Nanobody replacements at the interface with a DUF3572 protein

Target, a DUF3572 domain-containing protein from Alphaproteobacteria: MPNRRTPNTEESEIIALKALGFLAADPDRLERFLALTGMTPQAIRPLAADPMFLGGVLDHLLSDQTLLLVFAETAGLTPGGIEAARASLPGAANDF

Starting nanobody (VHH): QVQLQESGGGLVQAGSSLRLACAATGSVSSIDQMGWYRQAPGKQRGMVAIILRSGKIYYADSVKGRFTISRDNAKNTVYLQMNSLKPEDTATYYCHAERYIRSDGVISTVDYWGQGTQVTVSS

Modelled complex:
Amino acid sequence: MPNRRTPNTEESEIIALKALGFLAADPDRLERFLALTGMTPQAIRPLAADPMFLGGVLDHLLSDQTLLLVFAETAGLTPGGIEAARASLPGAANDF
Amino acid sequence: QVQLQESGGGLVQAGSSLRLACAATGSVSSIDQMGWYRQAPGKQRGMVAIILRSGKIYYADSVKGRFTISRDNAKNTVYLQMNSLKPEDTATYYCHAERYIRSDGVISTVDYWGQGTQVTVSS
């Protein structure tokens, strides 16, 4: 009997878009994200619809506890919920 | 369907160590996050340490370097090793488990709490 449930892809994309907006609201947080991913600010808009990119946004938060905890509080989520959202987007460690 | 039972609290002097344990029973395979929260009188319940399904661990700043959370999957038990205890650590410590439930367009959670174990640190 399966007892575990996770957000679906749409719910997870919404969470990841909120995470992207959270980063973009602070120039230092956005600059660090762009530097770590090797991106320009102009690349973000076309990638915002790409679930592979959105998974990467959540990976960035999950690797940085300070960002993660602040975002989680703001969004009314927990780190476990954010990880569950990450797991439903492509490119996760288990990729499923 | 998840029950949590804490143990290991007590009265100790500052600088001492304690180890809390939380045994989970029931539908434990559905748990997405486990951890420890604490509440001192007149304060809100606050996060102490959490461990995610993947094994990622996060700590409150006030306990980093002193407390260690760990998990024994064979026993469905999480532990909190508390070293260099301070009077400010005095609180009721609660084990917490959480699972996420998918709902069409809405993410919701089911939370499980233990009854709590008292930790009192005297100077």

The site is mostly helical. The binder's CDR2 covers target L62, Q65, L68, P79 and E83, its CDR1 touches target R4 and G80, and its CDR3 reaches target P7, E11, T78, G80 and G81. Numbering runs sequentially along each chain and follows no antibody scheme.

All structures and binding effects here are computed, and none has been tested at the bench. Each variant is made from the working design, meaning the best so far, which at first is the starting nanobody.

1. The Q33E, S54K variant's predicted grip on the target is far looser than before. In the working design, Q33 in CDR1 hydrogen-bonds to the backbone of target G80, and S54 in CDR2 bonds to target E83 through both backbone and side chain. The variant cannot be placed reliably, so its contacts are unknown. Glutamate lacks glutamine's donor group, and lysine may be too long to stand in for serine despite its suitable charge.

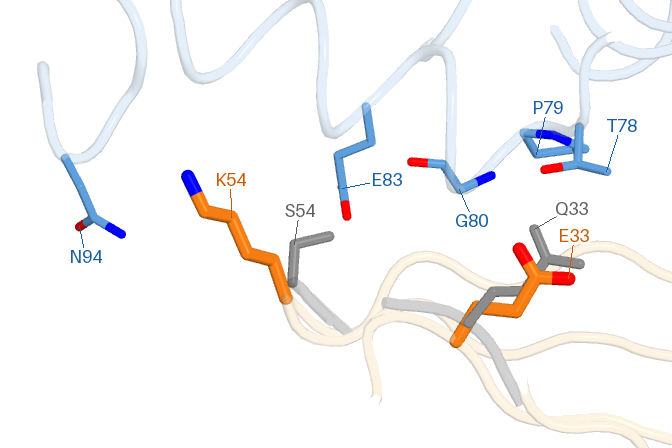
Q33E and S54K overlaid on the earlier pose near target G80 and E83, with old side chains gray, new ones orange and target residues blue. Each close-up shows one of several predicted models, with close polar atoms joined by dashes; only those that persist from model to model count as bonds in the text.

2. Against the target, the Y59G, I107F variant is predicted to perform far worse than the working design. Beforehand, the backbone of Y59 in CDR2 hydrogen-bonds to target Q65, and I107 in CDR3 rests against target E11. No dependable complex emerges afterwards. Glycine could keep a backbone bond and phenylalanine is still hydrophobic, so the old contacts do not explain the loss.

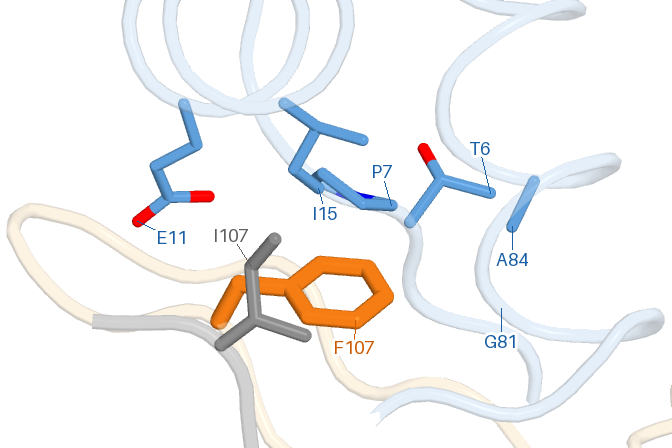
I107F overlaid on the earlier pose, with target P7, E11, I15 and A84.

3. L52R, Y58R and Y100N together seem to hurt modeled binding badly. In CDR2, L52 lies against target P79 and E83, while Y58 covers target Q65, L68 and P79 and hydrogen-bonds to the backbone of L62. Y100 in CDR3 bonds to target T78 and G81. The variant has no trustworthy placement. Arginines plausibly suit the nonpolar patch around target P79 poorly, though their effect cannot be separated from that of Y100N.

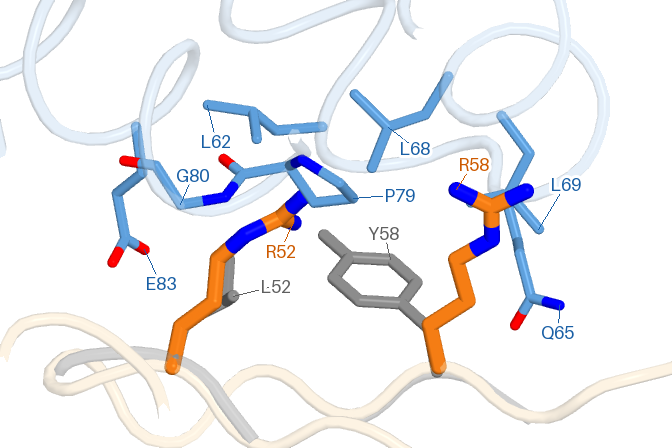
Y58R and L52R overlaid on the earlier pose, with target L62, L68, P79 and E83.

4. For the D32N, K56R, I107F variant, computed binding shows a gain over the working design. N32 in CDR1 settles against target G80, which aspartate only grazes. In CDR2, R56 keeps lysine's contact with target L62 and adds a hydrogen bond to its backbone and a salt bridge to target E83. Binder residue 107 moves from target E11 to P7, while binder R102 trades contact with P7 for a bond to the backbone of target T6. Arginine's broad, charged end is a plausible source of the gain, but no replacement is isolated. All three are carried forward.

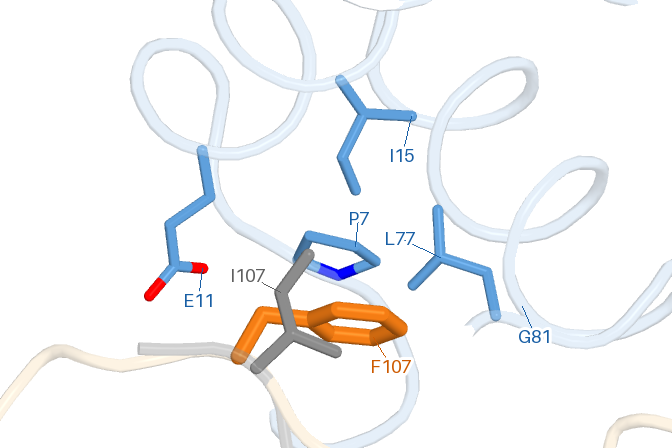
I107F with target P7, E11, I15, L77 and G81.

5. Built from this working design, the Q33L, F107L, T109E variant is expected to be much the weaker binder. Leucine cannot make Q33's hydrogen bond to target G80, and F107L removes the ring lying on target P7. T109 in CDR3 has no lasting contact to lose. The variant's position is unresolved, so the missing bond is only one possible cause.

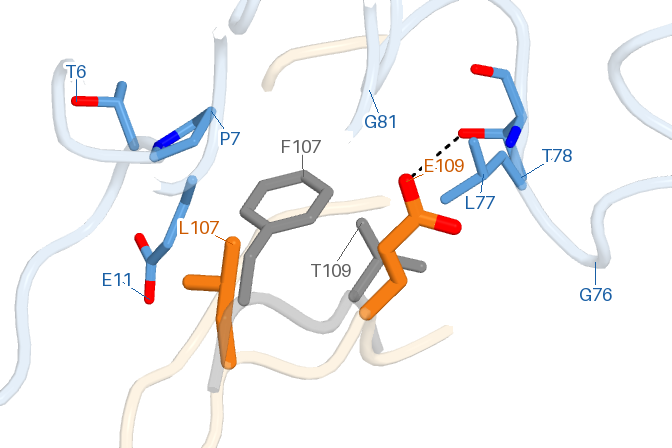
F107L and T109E with target P7, E11, L77 and T78.

6. The Q33Y, Y58L variant's modeled grip is far looser than before. It gives up the amide that bonds to target G80, along with the tyrosine that bonds to target L62 and lies across Q65 and L68. No convincing bound arrangement takes their place. Both bonds go to the target's backbone, which may leave little tolerance for side chains of a different reach.

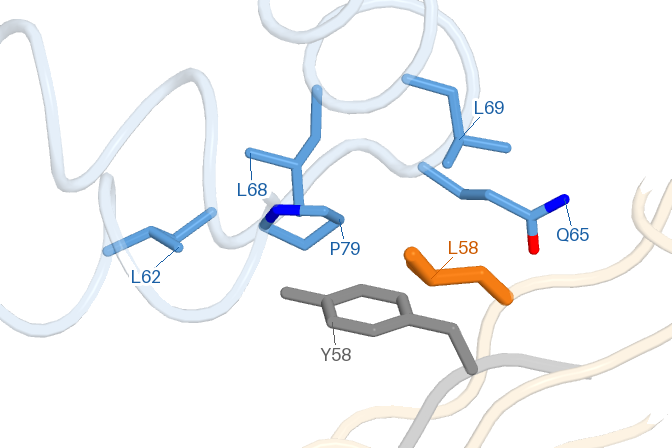
Y58L with target L62, Q65, L68, L69 and P79.

7. The Y58M, G105K, F107V variant performs worse than the working design in the prediction. M58 contacts target Q65, L68, L69 and P79 but lacks tyrosine's bond to L62. In CDR3, residue 105 now skims target P7 instead of E11, and residue 107 moves from target P7 to N8. The binder shifts: its E98 gains a bond to the backbone of target G81, while its R102 loses the bond to target T6 and a salt bridge to target E11. Wider nonpolar contact apparently does not make up for the lost polar ones.

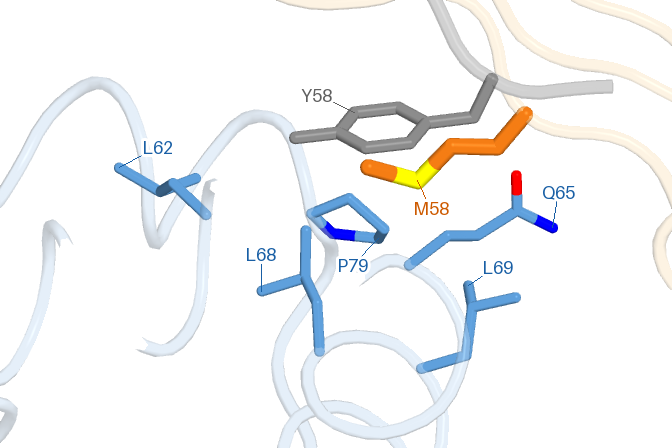
Y58M with target L62, Q65, L68, L69 and P79.

8. Y59G with Y100I seems to help predicted binding. G59 retains the backbone bond to target Q65, which needs no side chain. Y100, by now lying along target R5, T6 and P7 and bonded to the T6 backbone, becomes an isoleucine that just brushes target A84. Binder R102 loses its links to target T6 and E11, but binder N32 gains a bond to the backbone of target G80, and binder Y58 gains contact with target P79. Seating around P79 and G80 may matter more than holding the target's N-terminal stretch. Both replacements are carried forward, so the working design now includes the pair that fares badly in variant 2, a sign that context matters.

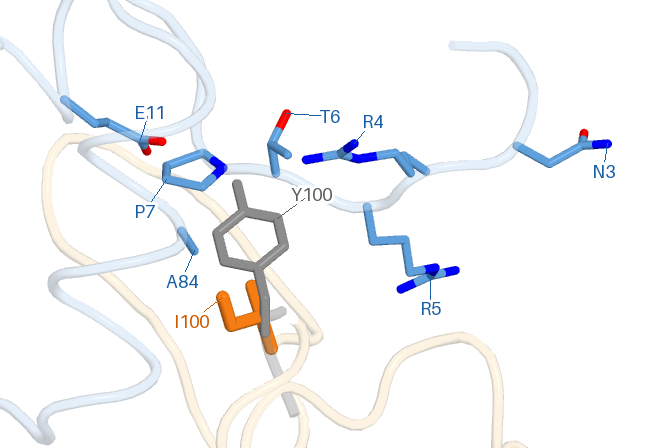
Y100I with target R5, T6, P7 and A84.

9. For the L52D, R99T, S103P variant, computed binding shows a large loss relative to the working design. L52 covers target P79, G80 and E83, whereas R99 and S103 in CDR3 make no consistent contact. The new complex is too uncertain to read. Aspartate would remove nonpolar cover and put a negative charge beside target E83, although proline could also distort CDR3.

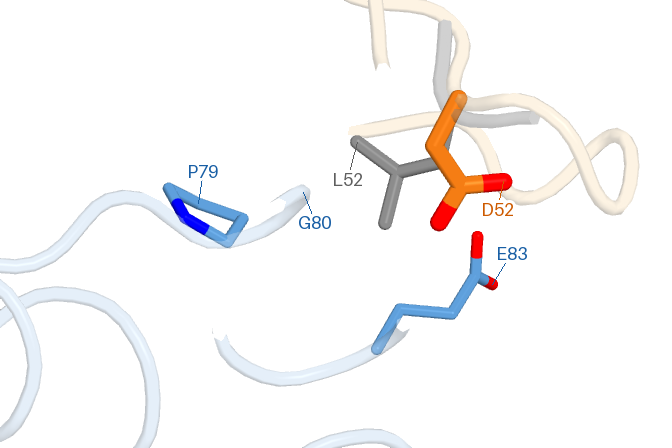
L52D overlaid on the earlier pose, with target P79, G80 and E83.

10. Made from the working design, the N32R, R53L variant is predicted to be the weaker binder. N32 touches target G80 and bonds to its backbone, while the longer R32 lies against target A84 instead. In CDR2, L53 keeps arginine's backbone bond to target E83. The cost may come from leaving G80, from removing a positive charge near E83, or from both.

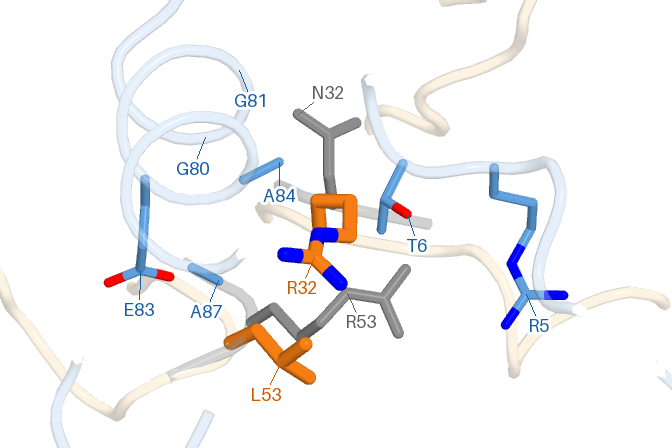
N32R and R53L with target G80, E83 and A84.

11. The I50F, R56M, Y58A variant's expected grip is far looser than before. In the working design's CDR2, I50 touches target P79, R56 pairs with target E83, and Y58 bonds to target L62 while covering Q65, L68 and P79. Modeling finds no reliable fit for the variant. Methionine cannot form the salt bridge and alanine has neither ring nor hydroxyl, so several supports probably go at once.

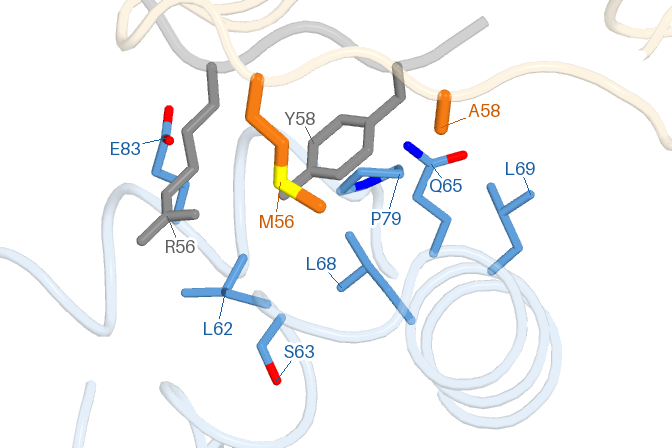
Y58A and R56M with target L62, Q65, L68, P79 and E83.

12. Against the target, the I50F, R53E, I101D variant is computed to perform far worse than the working design. F50 keeps contact with target P79 and reaches L69, but binder Y58 loses its own contact with P79, perhaps through crowding. E53 loses the backbone bond to target E83 and hardly meets that residue, consistent with repulsion between like charges. Residue 101 in CDR3 has no stable contact in either form.

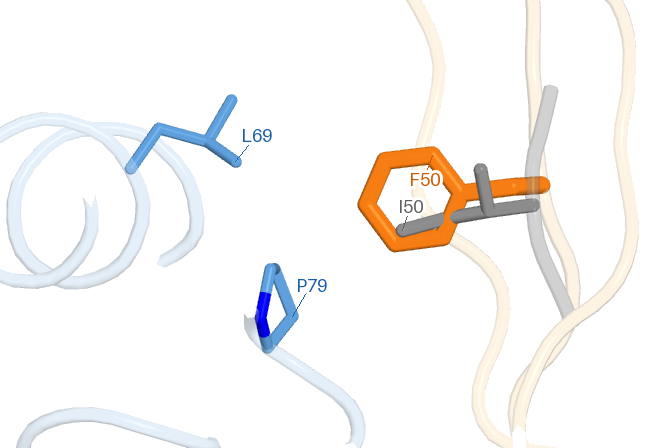
I50F with target L69 and P79.

13. I31L, I57L and I101T together seem to help modeled binding. Residues 31 in CDR1 and 101 in CDR3 make no steady contact before or after, and residue 57 in CDR2 goes from none to a faint touch on target Q65. Binder I100 now sits against target G81, while binder N32 loses its bond to target G80 and binder L52 its contact there. These changes do not readily explain the gain, which may reflect loop shape. All three replacements are carried forward.

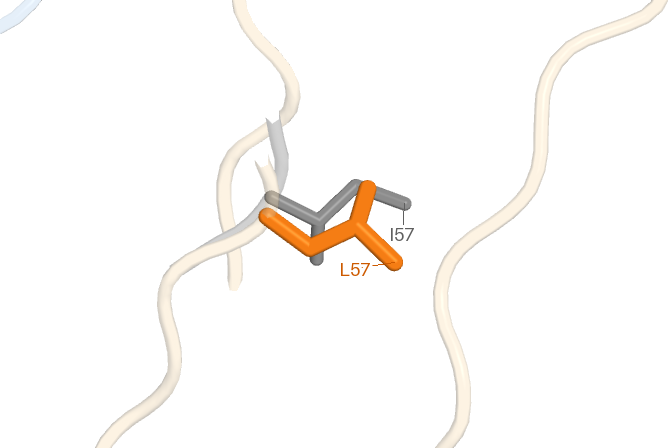
I57L, with no target residue near enough to be drawn.

14. For the R53N, D104V variant, predicted binding shows a loss relative to the working design. N53 preserves the backbone bond to target E83. In CDR3, V104 gives up aspartate's marginal contact with target P7, and elsewhere binder L52 regains target G80. The contacts say little about the loss, though less positive charge near E83 would fit variants 10 and 12 too.

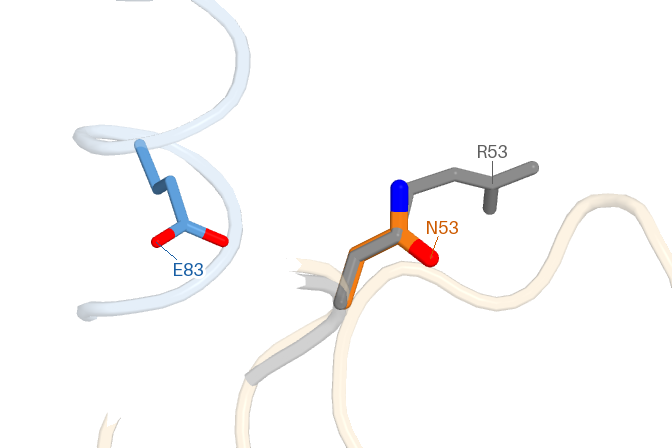
R53N with target E83.

15. Derived from the working design, the R56K, D104G, F107L variant is expected to be the weaker binder. K56 still touches target L62 but loses the salt bridge to E83, suggesting that charge needs arginine's reach here. G104 drops the glancing contact with target P7. F107 at this stage lies against target E11, A84 and A85, with a backbone bond to E11, and the smaller leucine keeps only the E11 contacts.

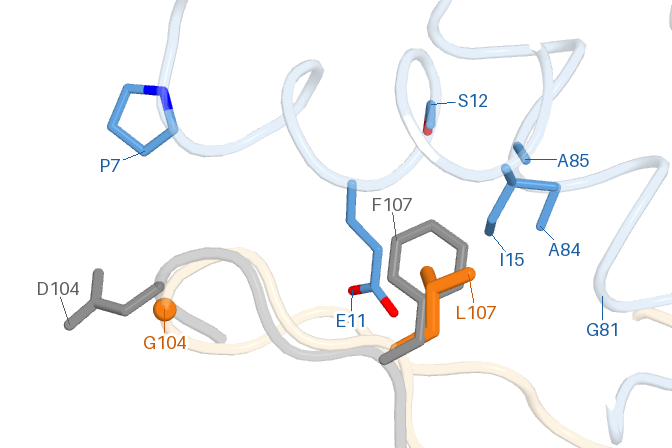
F107L and D104G with target P7, E11, A84 and A85.

16. The Y58L, R102Y variant's computed grip is far looser than before. L58 keeps target Q65 and L68 and adds P79, but cannot make tyrosine's bond to L62. In CDR3, Y102 extends arginine's contact with target N8 to P7 and E11. Binder M47 picks up target L69 and binder R56 bonds to the L62 backbone, while binder R53 loses its bond to target E83 and binder F107 leaves target A84. As in variant 7, extra packing appears to be a poor substitute for lost hydrogen bonds.

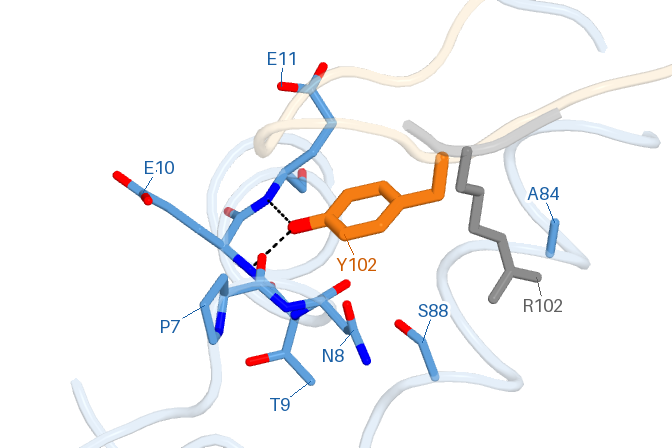
R102Y with target P7, N8 and E11.

17. The L52F, E98R, G105E variant is predicted to perform far worse than the working design. Beforehand, L52 fits against target P79 and E83, E98 in CDR3 hydrogen-bonds to target loop residue T78, and G105 skirts target P7, N8 and E11. The variant cannot be positioned with confidence. Added bulk at 52, reversed charge at 98 or a new acid near target E11 could each be responsible.

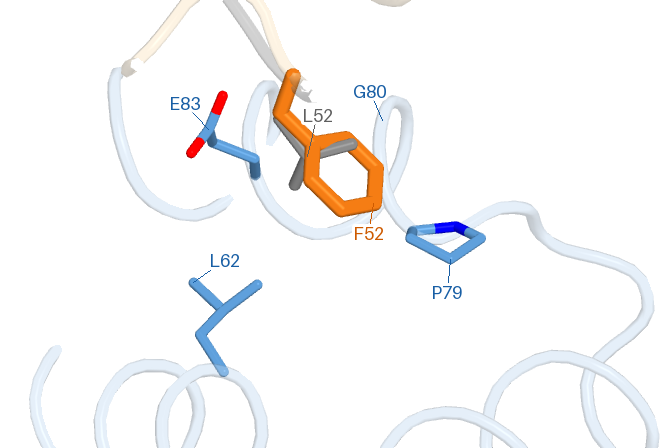
L52F overlaid on the earlier pose, with target L62, P79, G80 and E83.

The best design overall is variant 13, predicted to bind far better than the starting nanobody. It carries I31L, D32N, K56R, I57L, Y59G, Y100I, I101T and I107F.

Final sequence: QVQLQESGGGLVQAGSSLRLACAATGSVSSLNQMGWYRQAPGKQRGMVAIILRSGRLYGADSVKGRFTISRDNAKNTVYLQMNSLKPEDTATYYCHAERITRSDGVFSTVDYWGQGTQVTVSS

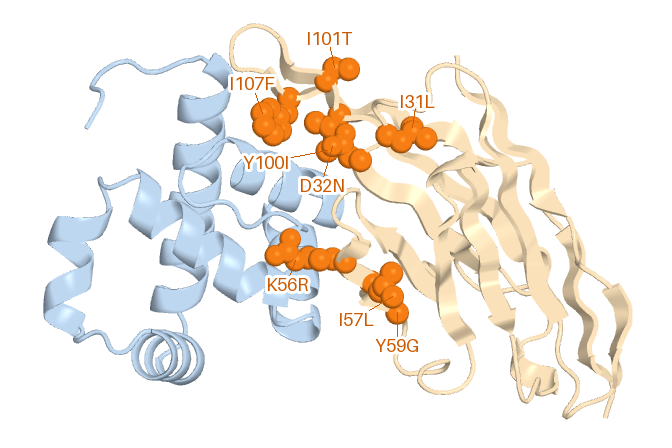
The whole final complex, with the target pale blue, the binder pale orange and side chains that differ from the start as orange spheres.

Because every variant combines replacements, the preferences at single positions are inferences. The predictions favor an interface carried mainly by CDR2. Aliphatic I50 and L52 cover target P79, and Y58 supplies a ring for target Q65 and L68 and a hydroxyl for the L62 backbone. Target E83 is held by the binder's small polar S54, the backbone of R53 and a salt bridge from R56. Outside CDR2, the favored arrangement has the Q33 amide on target G80, the E98 carboxylate on target T78, aliphatic I100 on target G81 and aromatic F107 spanning target E11, A84 and A85. Binder position 59 bonds through its backbone and can be glycine in this setting.

The predictions argue against charged side chains facing target P79, acids near target E83, and larger rings at binder positions 50 and 52. They also disfavor giving up the arginine at 53 or 56, or trading the hydrogen bonds of Q33 and Y58 for nonpolar contact alone.